Client: An arginine sits in a loop beside the helices of this site, on a MarR family DNA-binding transcriptional regulator from Bacillota.

The target sequence: MKADNTISKISRIKEYTNKLIVEELINRGYNGLAPSHGDIIAALLKKGEMTKTEISNSICRDRSTVTVLVRKLNELGYLSTRTNEEDSRYSMVFLTEKGKELKEDFIEISEKLYSIQYIGMTEEQIKSFKDGLEMVYDNFKKNNL

The starting 63-residue minibinder: QEEEDEEGLSPEDRILNRMIELQGENYALIQRYKARAGGDEEAQEEAILAATEAELQQALAVQ

The two are predicted to dock like this:
């Protein structure tokens, strides 16, 4: 049996995807955005204003990590806070105008990825690929991986 | 023409959510950096910041 490189290819596809996203964001004028910032921006784009605790619960990351990432995104100009005078833990986090502009750019970048991802595949091939990938994913998930 | 998913999202919102999910990468590098750092708050903060910078550098270095 020939060596199976499926997992290696999945890893490389993820790397190419990350590269394209980061390069596109830089080319569109968004500096300093690492992949790990995406969950916070995503949550705010969907839900509007959120406390840090709500962000932490929404993206399933510890509160202290969220605090550091929010502070960095604030320094970069993508989000801001509105202080609760009685308790700073309830300060609301929200996107600046610069942060809100990411929505349209994310849509355009996603469309660019789609234009590449399935080149040369029929709808039947795409469905078969998605079904197979889901089964492989479930096998790992069922084995606590 | 595309149907809404189980959450009732429009086609545009599904595209945005997929893009946002792709940006919301695994925090594995952050966790690795935190595990190697000292336990105090300042060391943990420095580890998180270093990890996100490393994520950015690694994405740009892909060949």
């Amino acid at each position: 049996m020939k060596a199976d490189n499926t997992i290696s290819k999945i890893s490389r596809i993820k790397e190419y995807t990350n590269k394209l996203i980061v390069e596109e964001l830089i080319n569109r004028g968004y500096n300093g955005l690492a992949p790990s910032h995406g969950d916070i921006i995503a949550a705010l784009l969907k839900k509007g204003e959120m406390t840090k605790t709500e962000i932490s619960n929404s993206i399933c990351r510890d509160r202290s990590t969220v605090t550091v990432l929010v502070r960095k995104l604030n320094e970069l100009g993508y989000l801001s806070t509105r202080t609760n005078e009685e308790d700073s833990r309830y300060s609301m986090v929200f996107l600046t105008e610069k942060g809100k502009e990411l929505k349209e750019d994310f849509i355009e970048i996603s469309e660019k990825l789609y234009s590449i991802q399935y080149i040369g595949m029929t709808e039947e091939q795409i469905k078969s690929f998605k079904d197979g990938l889901e089964m492989v994913y479930d096998n790992f998930k069922k084995n606590n991986l | 023409q595309e149907e809404e998913d189980e959450e009732g999202l429009s086609p545009e919102d599904r595209i945005l959510n997929r893009m946002i999910e792709l940006q919301g990468e695994n925090y594995a590098l952050i966790q690795r950096y935190k595990a190697r750092a000292g336990g105090d708050e300042e060391a943990q903060e420095e580890a998180i910041l270093a990890a996100t910078e490393a994520e950015l550098q690694q994405a740009l270095a892909v060949q």

Consultant: That arginine is target Arg61, and the binder meets the site mainly through its second and third helices. Every structure and binding outcome here is a computer prediction, not a measurement. Each trial alters the incumbent, the best design so far.

Client: Binder Met19, in helix 2, packs against target Ile21, Phe106 and Ser110. Does M19L make a weaker binder?

Consultant: Yes, weaker by prediction, with no reliable pose. Branched leucine may fit where flexible methionine lies only awkwardly.

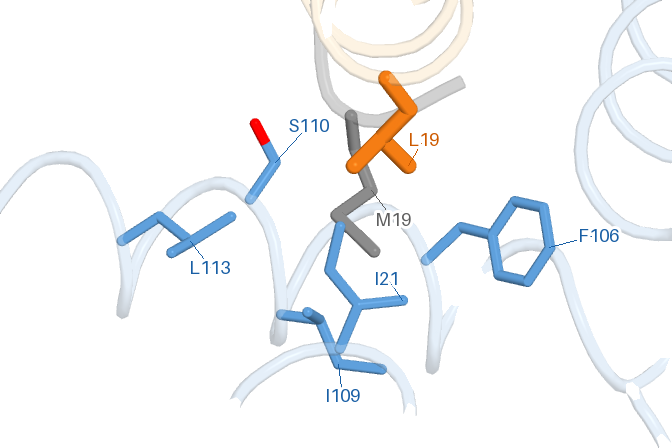
M19L near target Ile21, Phe106 and Ser110, with the old side chain gray, the new orange and target residues blue. In every panel, a dashed line is a polar contact in that particular model; some don't hold up in repeat predictions, and the text doesn't count them.

Client: Binder Leu22 touches target Thr17 and Ile21, Ile30 touches Thr65, and Leu56 touches Val22 and Gly32. If the incumbent acquires L22E, I30V and L56S, which way would binding move?

Consultant: Far downward, most likely. No convincing complex forms, perhaps because all three shed hydrophobic surface.

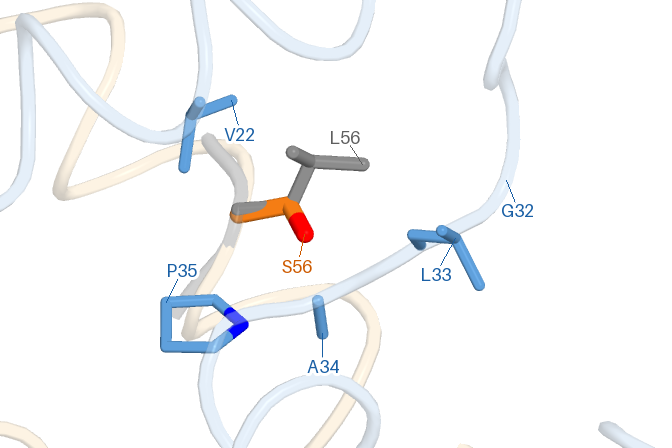
L56S near target Val22 and Gly32.

Client: Binder Asp13 has no steady partner, Gly24 grazes target Asp39, and Glu45 touches Val68 and pairs with Arg71. How do D13Y, G24S and E45Y alter the interaction?

Consultant: It is predicted to diminish greatly, leaving the placement uncertain. Removing the Arg71 salt bridge is one possible cause.

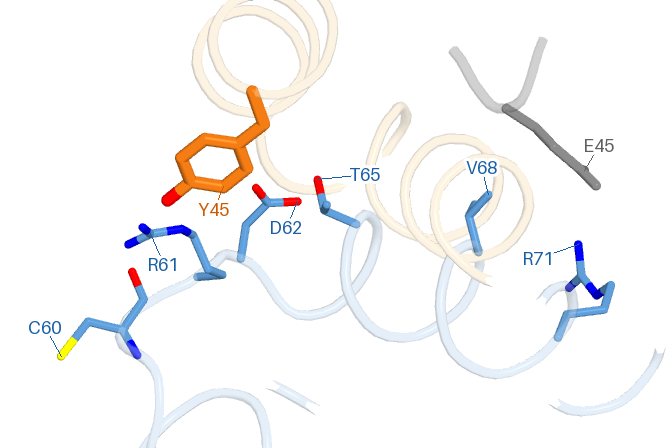
E45Y, overlaid on the earlier pose, near target Val68 and Arg71.

Client: Binder Leu56, in helix 3, rests on target Val22 and Gly32. What does L56Y do to affinity?

Consultant: Nothing meaningful; predicted affinity holds steady. Tyrosine adds target Ile26, Leu33, Ala34 and a hydrogen bond to the Gly32 backbone, without evident benefit. The incumbent stays.

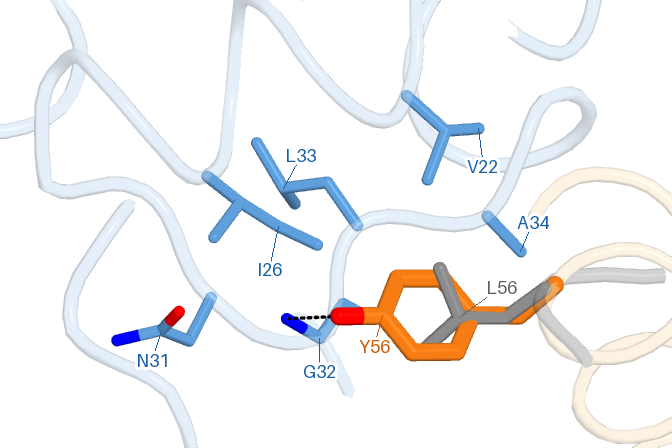
L56Y near target Val22, Ile26 and Gly32.

Client: Binder Ile20 touches target Ala42, Gln23 touches Ile21 and Gly38, and Leu56 sits as before. Do I20R, Q23F and L56Y sacrifice binding strength?

Consultant: No, predicted strength improves, and all three carry forward. Binder Arg20 forms a salt bridge with target Asp39 and hydrogen bonds to Ser58, while Phe23 packs against Pro35, Gly38, Asp39 and Phe106. Since L56Y alone is neutral, the charge pair, the ring or both probably account for the gain.

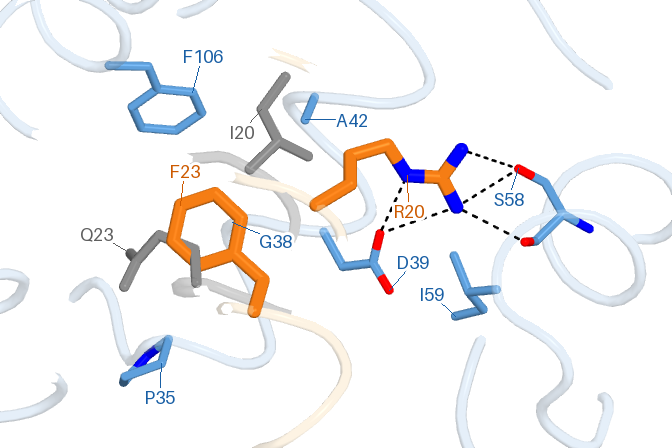
Q23F and I20R near target Pro35, Asp39, Ser58 and Phe106.

Client: Binder Ile15 touches target Ile107, Leu60 touches Val22 and Ile26, and Val62 lies along Glu15, Tyr16 and Lys19. Might the I15F, L60P, V62T variant bind more poorly?

Consultant: Yes, much poorer binding is expected, with no dependable pose. Proline may disrupt the end of helix 3, though it isn't tested alone.

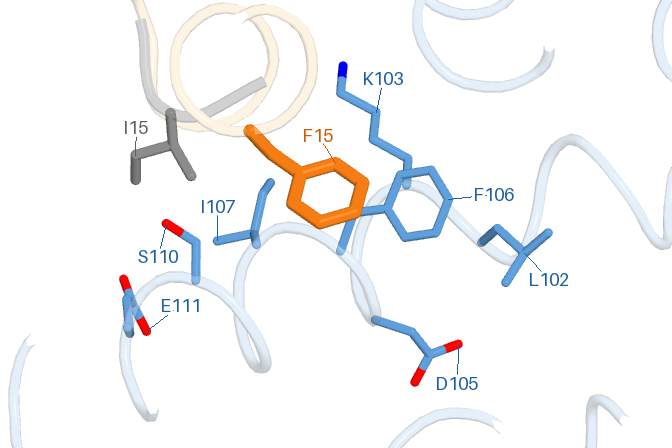
I15F, overlaid on the earlier pose, near target Phe106 and Ile107.

Client: Binder Tyr27 touches target Ser36 and Arg61 and hydrogen bonds to Asp39; Tyr56 covers the Gly32 loop. Do Y27W and Y56F weaken the binder?

Consultant: No, predicted binding is about unchanged, so neither is kept. Binder Trp27 retains the Asp39 bond and reaches target Ile59, Thr65 and Leu69. Phe56 loses the Gly32 hydrogen bond, which appears dispensable.

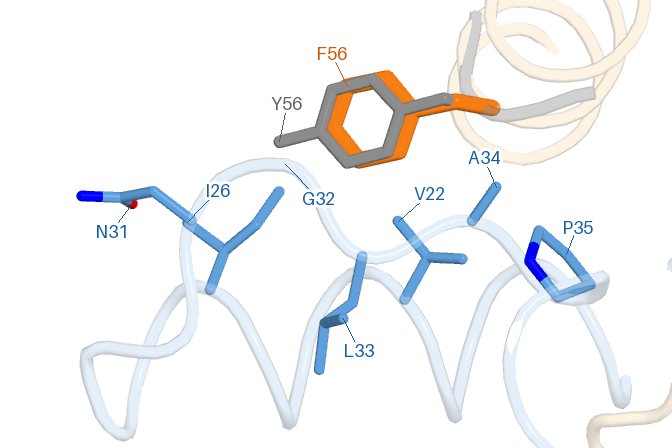
Y56F near target Val22, Ile26 and Gly32.

Client: Binder Gln31 only brushes target Arg61. With Q31L, which way would binding move?

Consultant: Sharply downward, most likely. Leucine finds no steady partner, and binder Lys34 loses its hydrogen bond to target Thr65. This charged edge seems to prefer a polar neighbor.

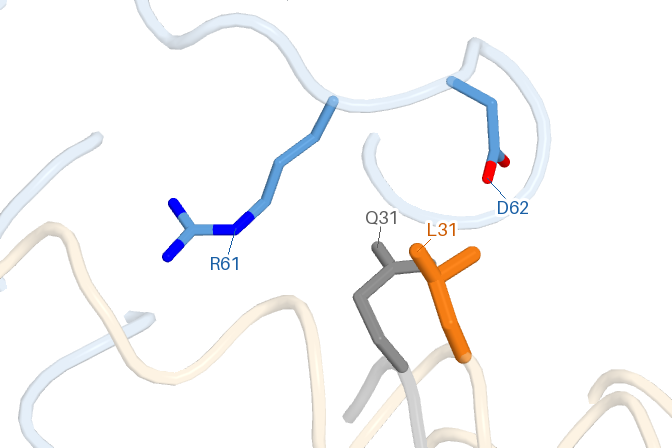
Q31L near target Arg61 and Asp62.

Client: Binder Phe23 lies against target Pro35 and Phe106, Ile48 against Thr65 and Val68, and Leu49 against Val68. How do F23Y, I48Y and L49F alter the interaction?

Consultant: The modelled interaction is greatly diminished, with no trustworthy pose. Three larger side chains may overcrowd the interface.

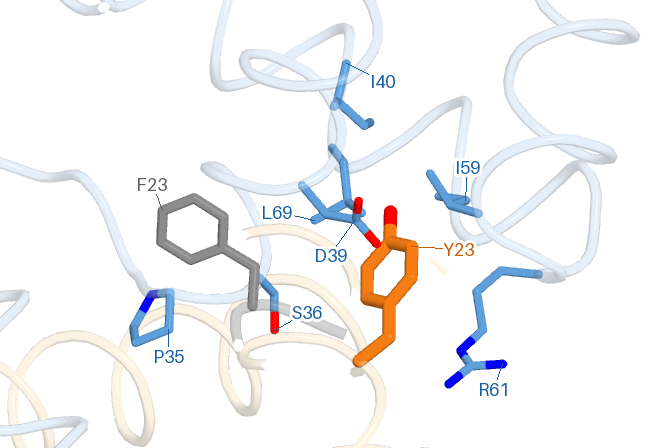
F23Y, overlaid on the earlier pose, near target Pro35 and Asp39.

Client: Binder Glu25 scarcely reaches target Lys14. What does E25S do to affinity?

Consultant: It raises predicted affinity and joins the incumbent. Serine hydrogen bonds to target Arg61, touches Ser36 and makes a backbone bond with Pro35. Those distant partners imply a shifted pose, so they are an uncertain explanation; removing glutamate may be what matters.

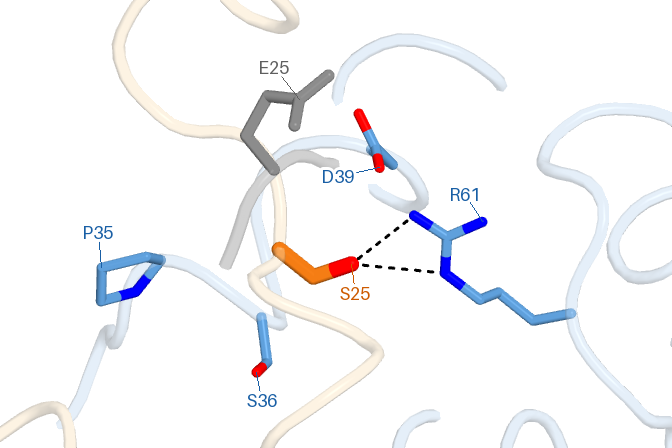
E25S, with the old binder overlaid on the new pose, near target Pro35, Ser36 and Arg61.

Client: Binder Glu12 pairs with target Lys103, Ile15 touches Phe106 and Ile107, and Leu22 now touches Phe106 and Leu113. Do E12D, I15V and L22Y sacrifice strength?

Consultant: Yes, predicted strength falls. Binder Asp12 keeps the salt bridge, Val15 trades target Phe106 for Lys103, and Tyr22 hydrogen bonds to Gln117. Binder Phe23 loses some packing, possibly displaced by its bulkier neighbor.

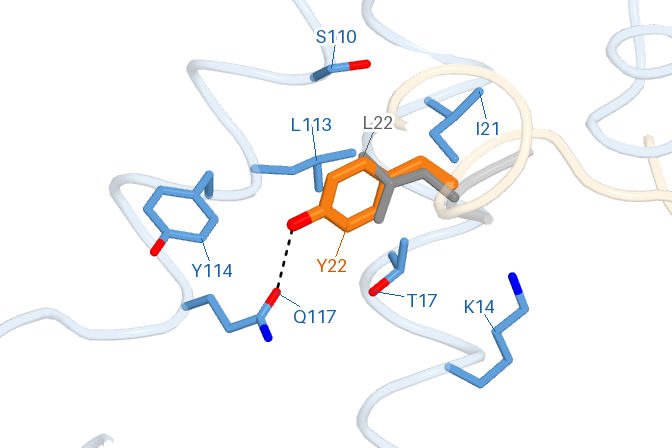
L22Y near target Thr17, Leu113 and Gln117.

Client: Binder Leu22 is as before, Phe23 nestles among target Ile21, Pro35 and Phe106, and Ala59 touches Asn18 and Val22. Might the L22M, F23L, A59K variant bind more poorly?

Consultant: Yes, far poorer binding is expected, and no pose is credible. Losing the ring or forcing lysine into alanine's space could be responsible.

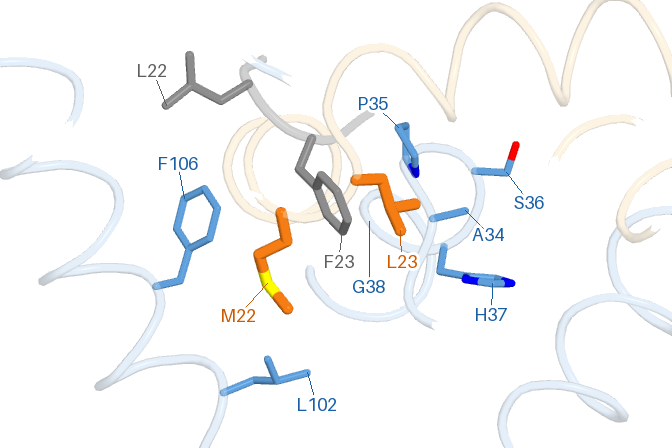
F23L and L22M, overlaid on the earlier pose, near target Pro35 and Phe106.

Client: Binder Asp13 now pairs with target Lys46, Leu16 touches Leu45 and Lys46, and Ile48 touches Thr65 and Val68. Do D13P, L16M and I48V weaken the binder?

Consultant: Yes, greatly, by prediction. Binder Met16 and Val48 keep their partners, but Pro13 loses the salt bridge and may strain helix 2.

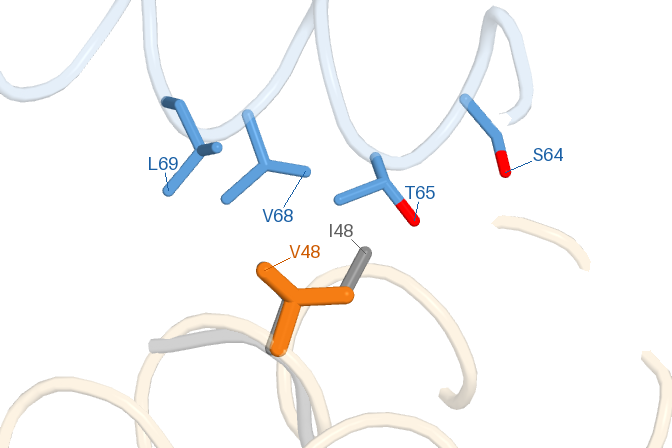
I48V near target Thr65 and Val68.

Client: Binder Glu12 pairs with target Lys103, Arg18 hydrogen bonds to Ser110, and Glu21 grazes Lys14. With E12A, R18E and E21W, where would binding go?

Consultant: Steeply downward, most likely. Binder Glu18 bonds to target Tyr114, but Ala12 and Trp21 hold nothing steadily. The lost salt bridge and reduced packing on target Phe106 may both contribute.

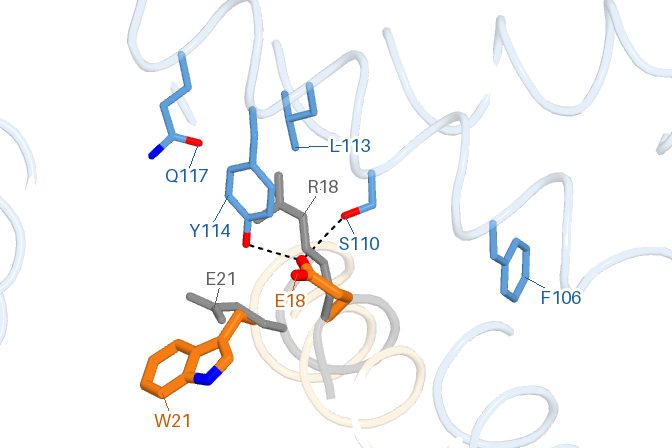
R18E and E21W near target Ser110 and Tyr114.

Client: Binder Arg20 pairs with target Asp39, Glu45 pairs with Arg71, and Tyr56 covers the Gly32 loop. How do R20S, E45P and Y56E alter the interaction?

Consultant: It is predicted to diminish severely, with no settled pose. Removing both charge pairs, putting proline in a helix and charging a hydrophobic contact are all plausible causes.

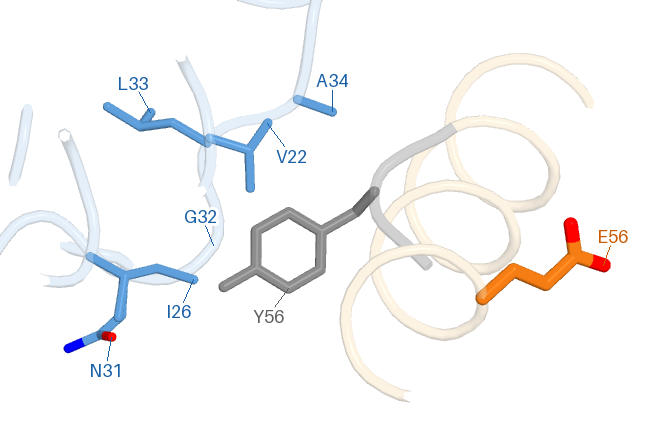
Y56E, overlaid on the earlier pose, near target Val22 and Ile26.

Client: Binder Leu22 touches target Phe106 and Leu113, and Gln31 grazes Asp62. What do L22I and Q31E do to affinity?

Consultant: They raise predicted affinity, and both are kept. Binder Ile22 makes only glancing contacts, while Glu31 forms a salt bridge with target Arg61. That pairing is the likelier reason, though neither swap is isolated.

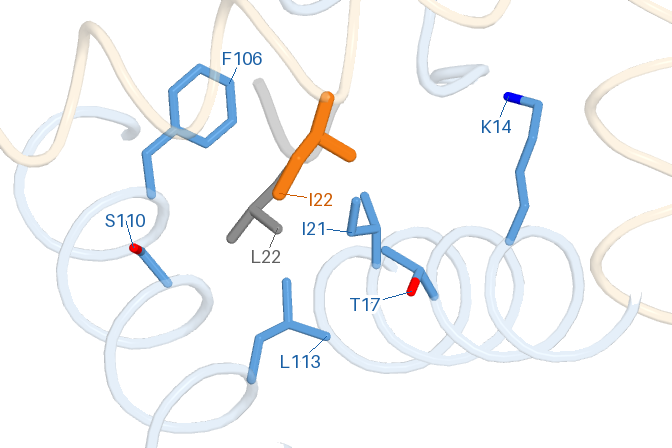
L22I near target Thr17, Ile21 and Leu113.

Client: Binder Ser25 now hydrogen bonds to target Lys14, Tyr27 to Asp39, and Tyr56 to the Gly32 backbone. Do S25L, Y27F and Y56I sacrifice strength?

Consultant: No, predicted strength improves, and all three stay. Binder Leu25 packs on target Lys14, Phe27 on Ser36, Asp39, Ile59 and Arg61, and Ile56 on Gly32, Leu33 and Ala34. Nonpolar packing apparently serves at least as well as those hydrogen bonds.

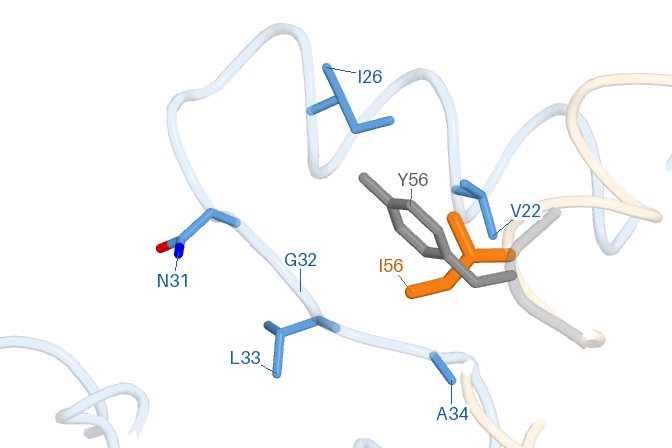
Y56I near target Gly32, Leu33 and Ala34.

Client: Binder Phe27 sits as just described, and Lys34 pairs with target Asp62 and bonds to Thr65. Might the F27Y, K34H variant bind more poorly?

Consultant: Yes, poorer binding is expected. Binder Tyr27 hydrogen bonds to target Asp39 and Ser36, but His34 has no steady partner. Shorter, mostly neutral histidine probably cannot replace lysine, though tyrosine may share the cost.

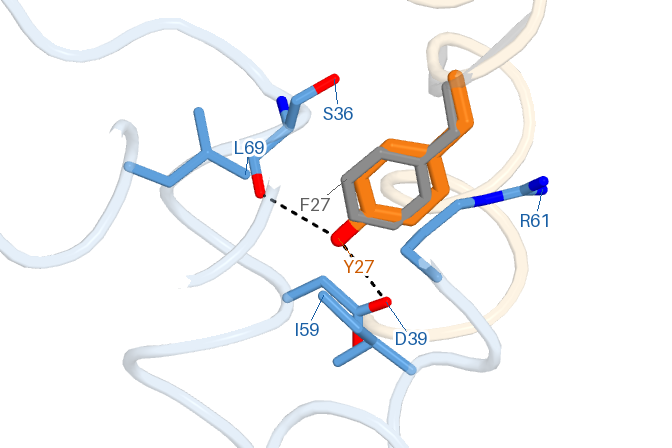
F27Y near target Ser36, Asp39 and Arg61.

Client: Binder Phe23 touches target Ile21, Pro35, Gly38, Asp39 and Phe106, and Ile56 lines the Gly32 loop. Do F23V and I56Q weaken the binder?

Consultant: Yes, predicted binding is much weaker. Binder Val23 retains only target Pro35 and Gly38, and Gln56 merely skims its patch. Both sites are probably left underpacked.

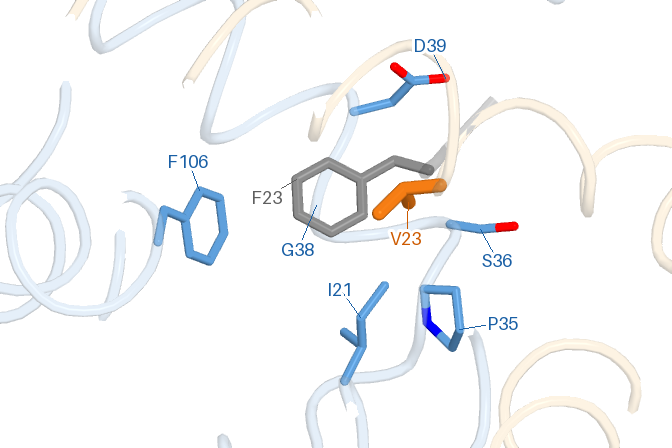
F23V near target Pro35, Gly38 and Phe106.

Client: Which design is best overall?

Consultant: The one carrying I20R, L22I, Q23F, E25L, Y27F, Q31E and L56I. It has a confidently modelled interface and is predicted to bind far better than the start.

Its sequence: QEEEDEEGLSPEDRILNRMREIFGLNFALIERYKARAGGDEEAQEEAILAATEAEIQQALAVQ

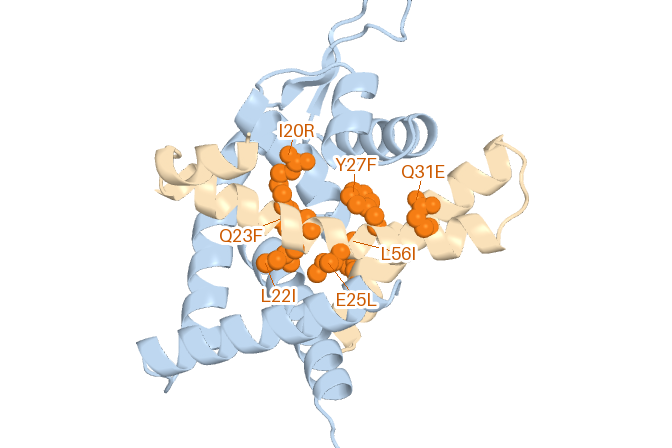
The final complex, with the target pale blue, the binder pale orange and side chains changed from the start as orange spheres.

Client: What does this target want from a binder?

Consultant: The predictions favor a hydrophobic center ringed by matched charges. On the binder, that means Met19 against target Ile21, Phe23 between Pro35 and Phe106, an aromatic at 27 beside Ile59 and Arg61, and a hydrophobe at 56 along the Gly32 loop. Binder Ile48 and Leu49 cover target Val68.

Around them, binder Arg20 pairs with target Asp39, Glu31 with Arg61, Lys34 with Asp62, Glu45 with Arg71, and Glu12 with Lys103.

The predictions disfavor leucine at binder 19 or 31, smaller side chains at 23, serine, glutamate or glutamine at 56, prolines in the helices, and broken charge pairs. Only the leucine warnings rest on single swaps; the others are inferred from combinations.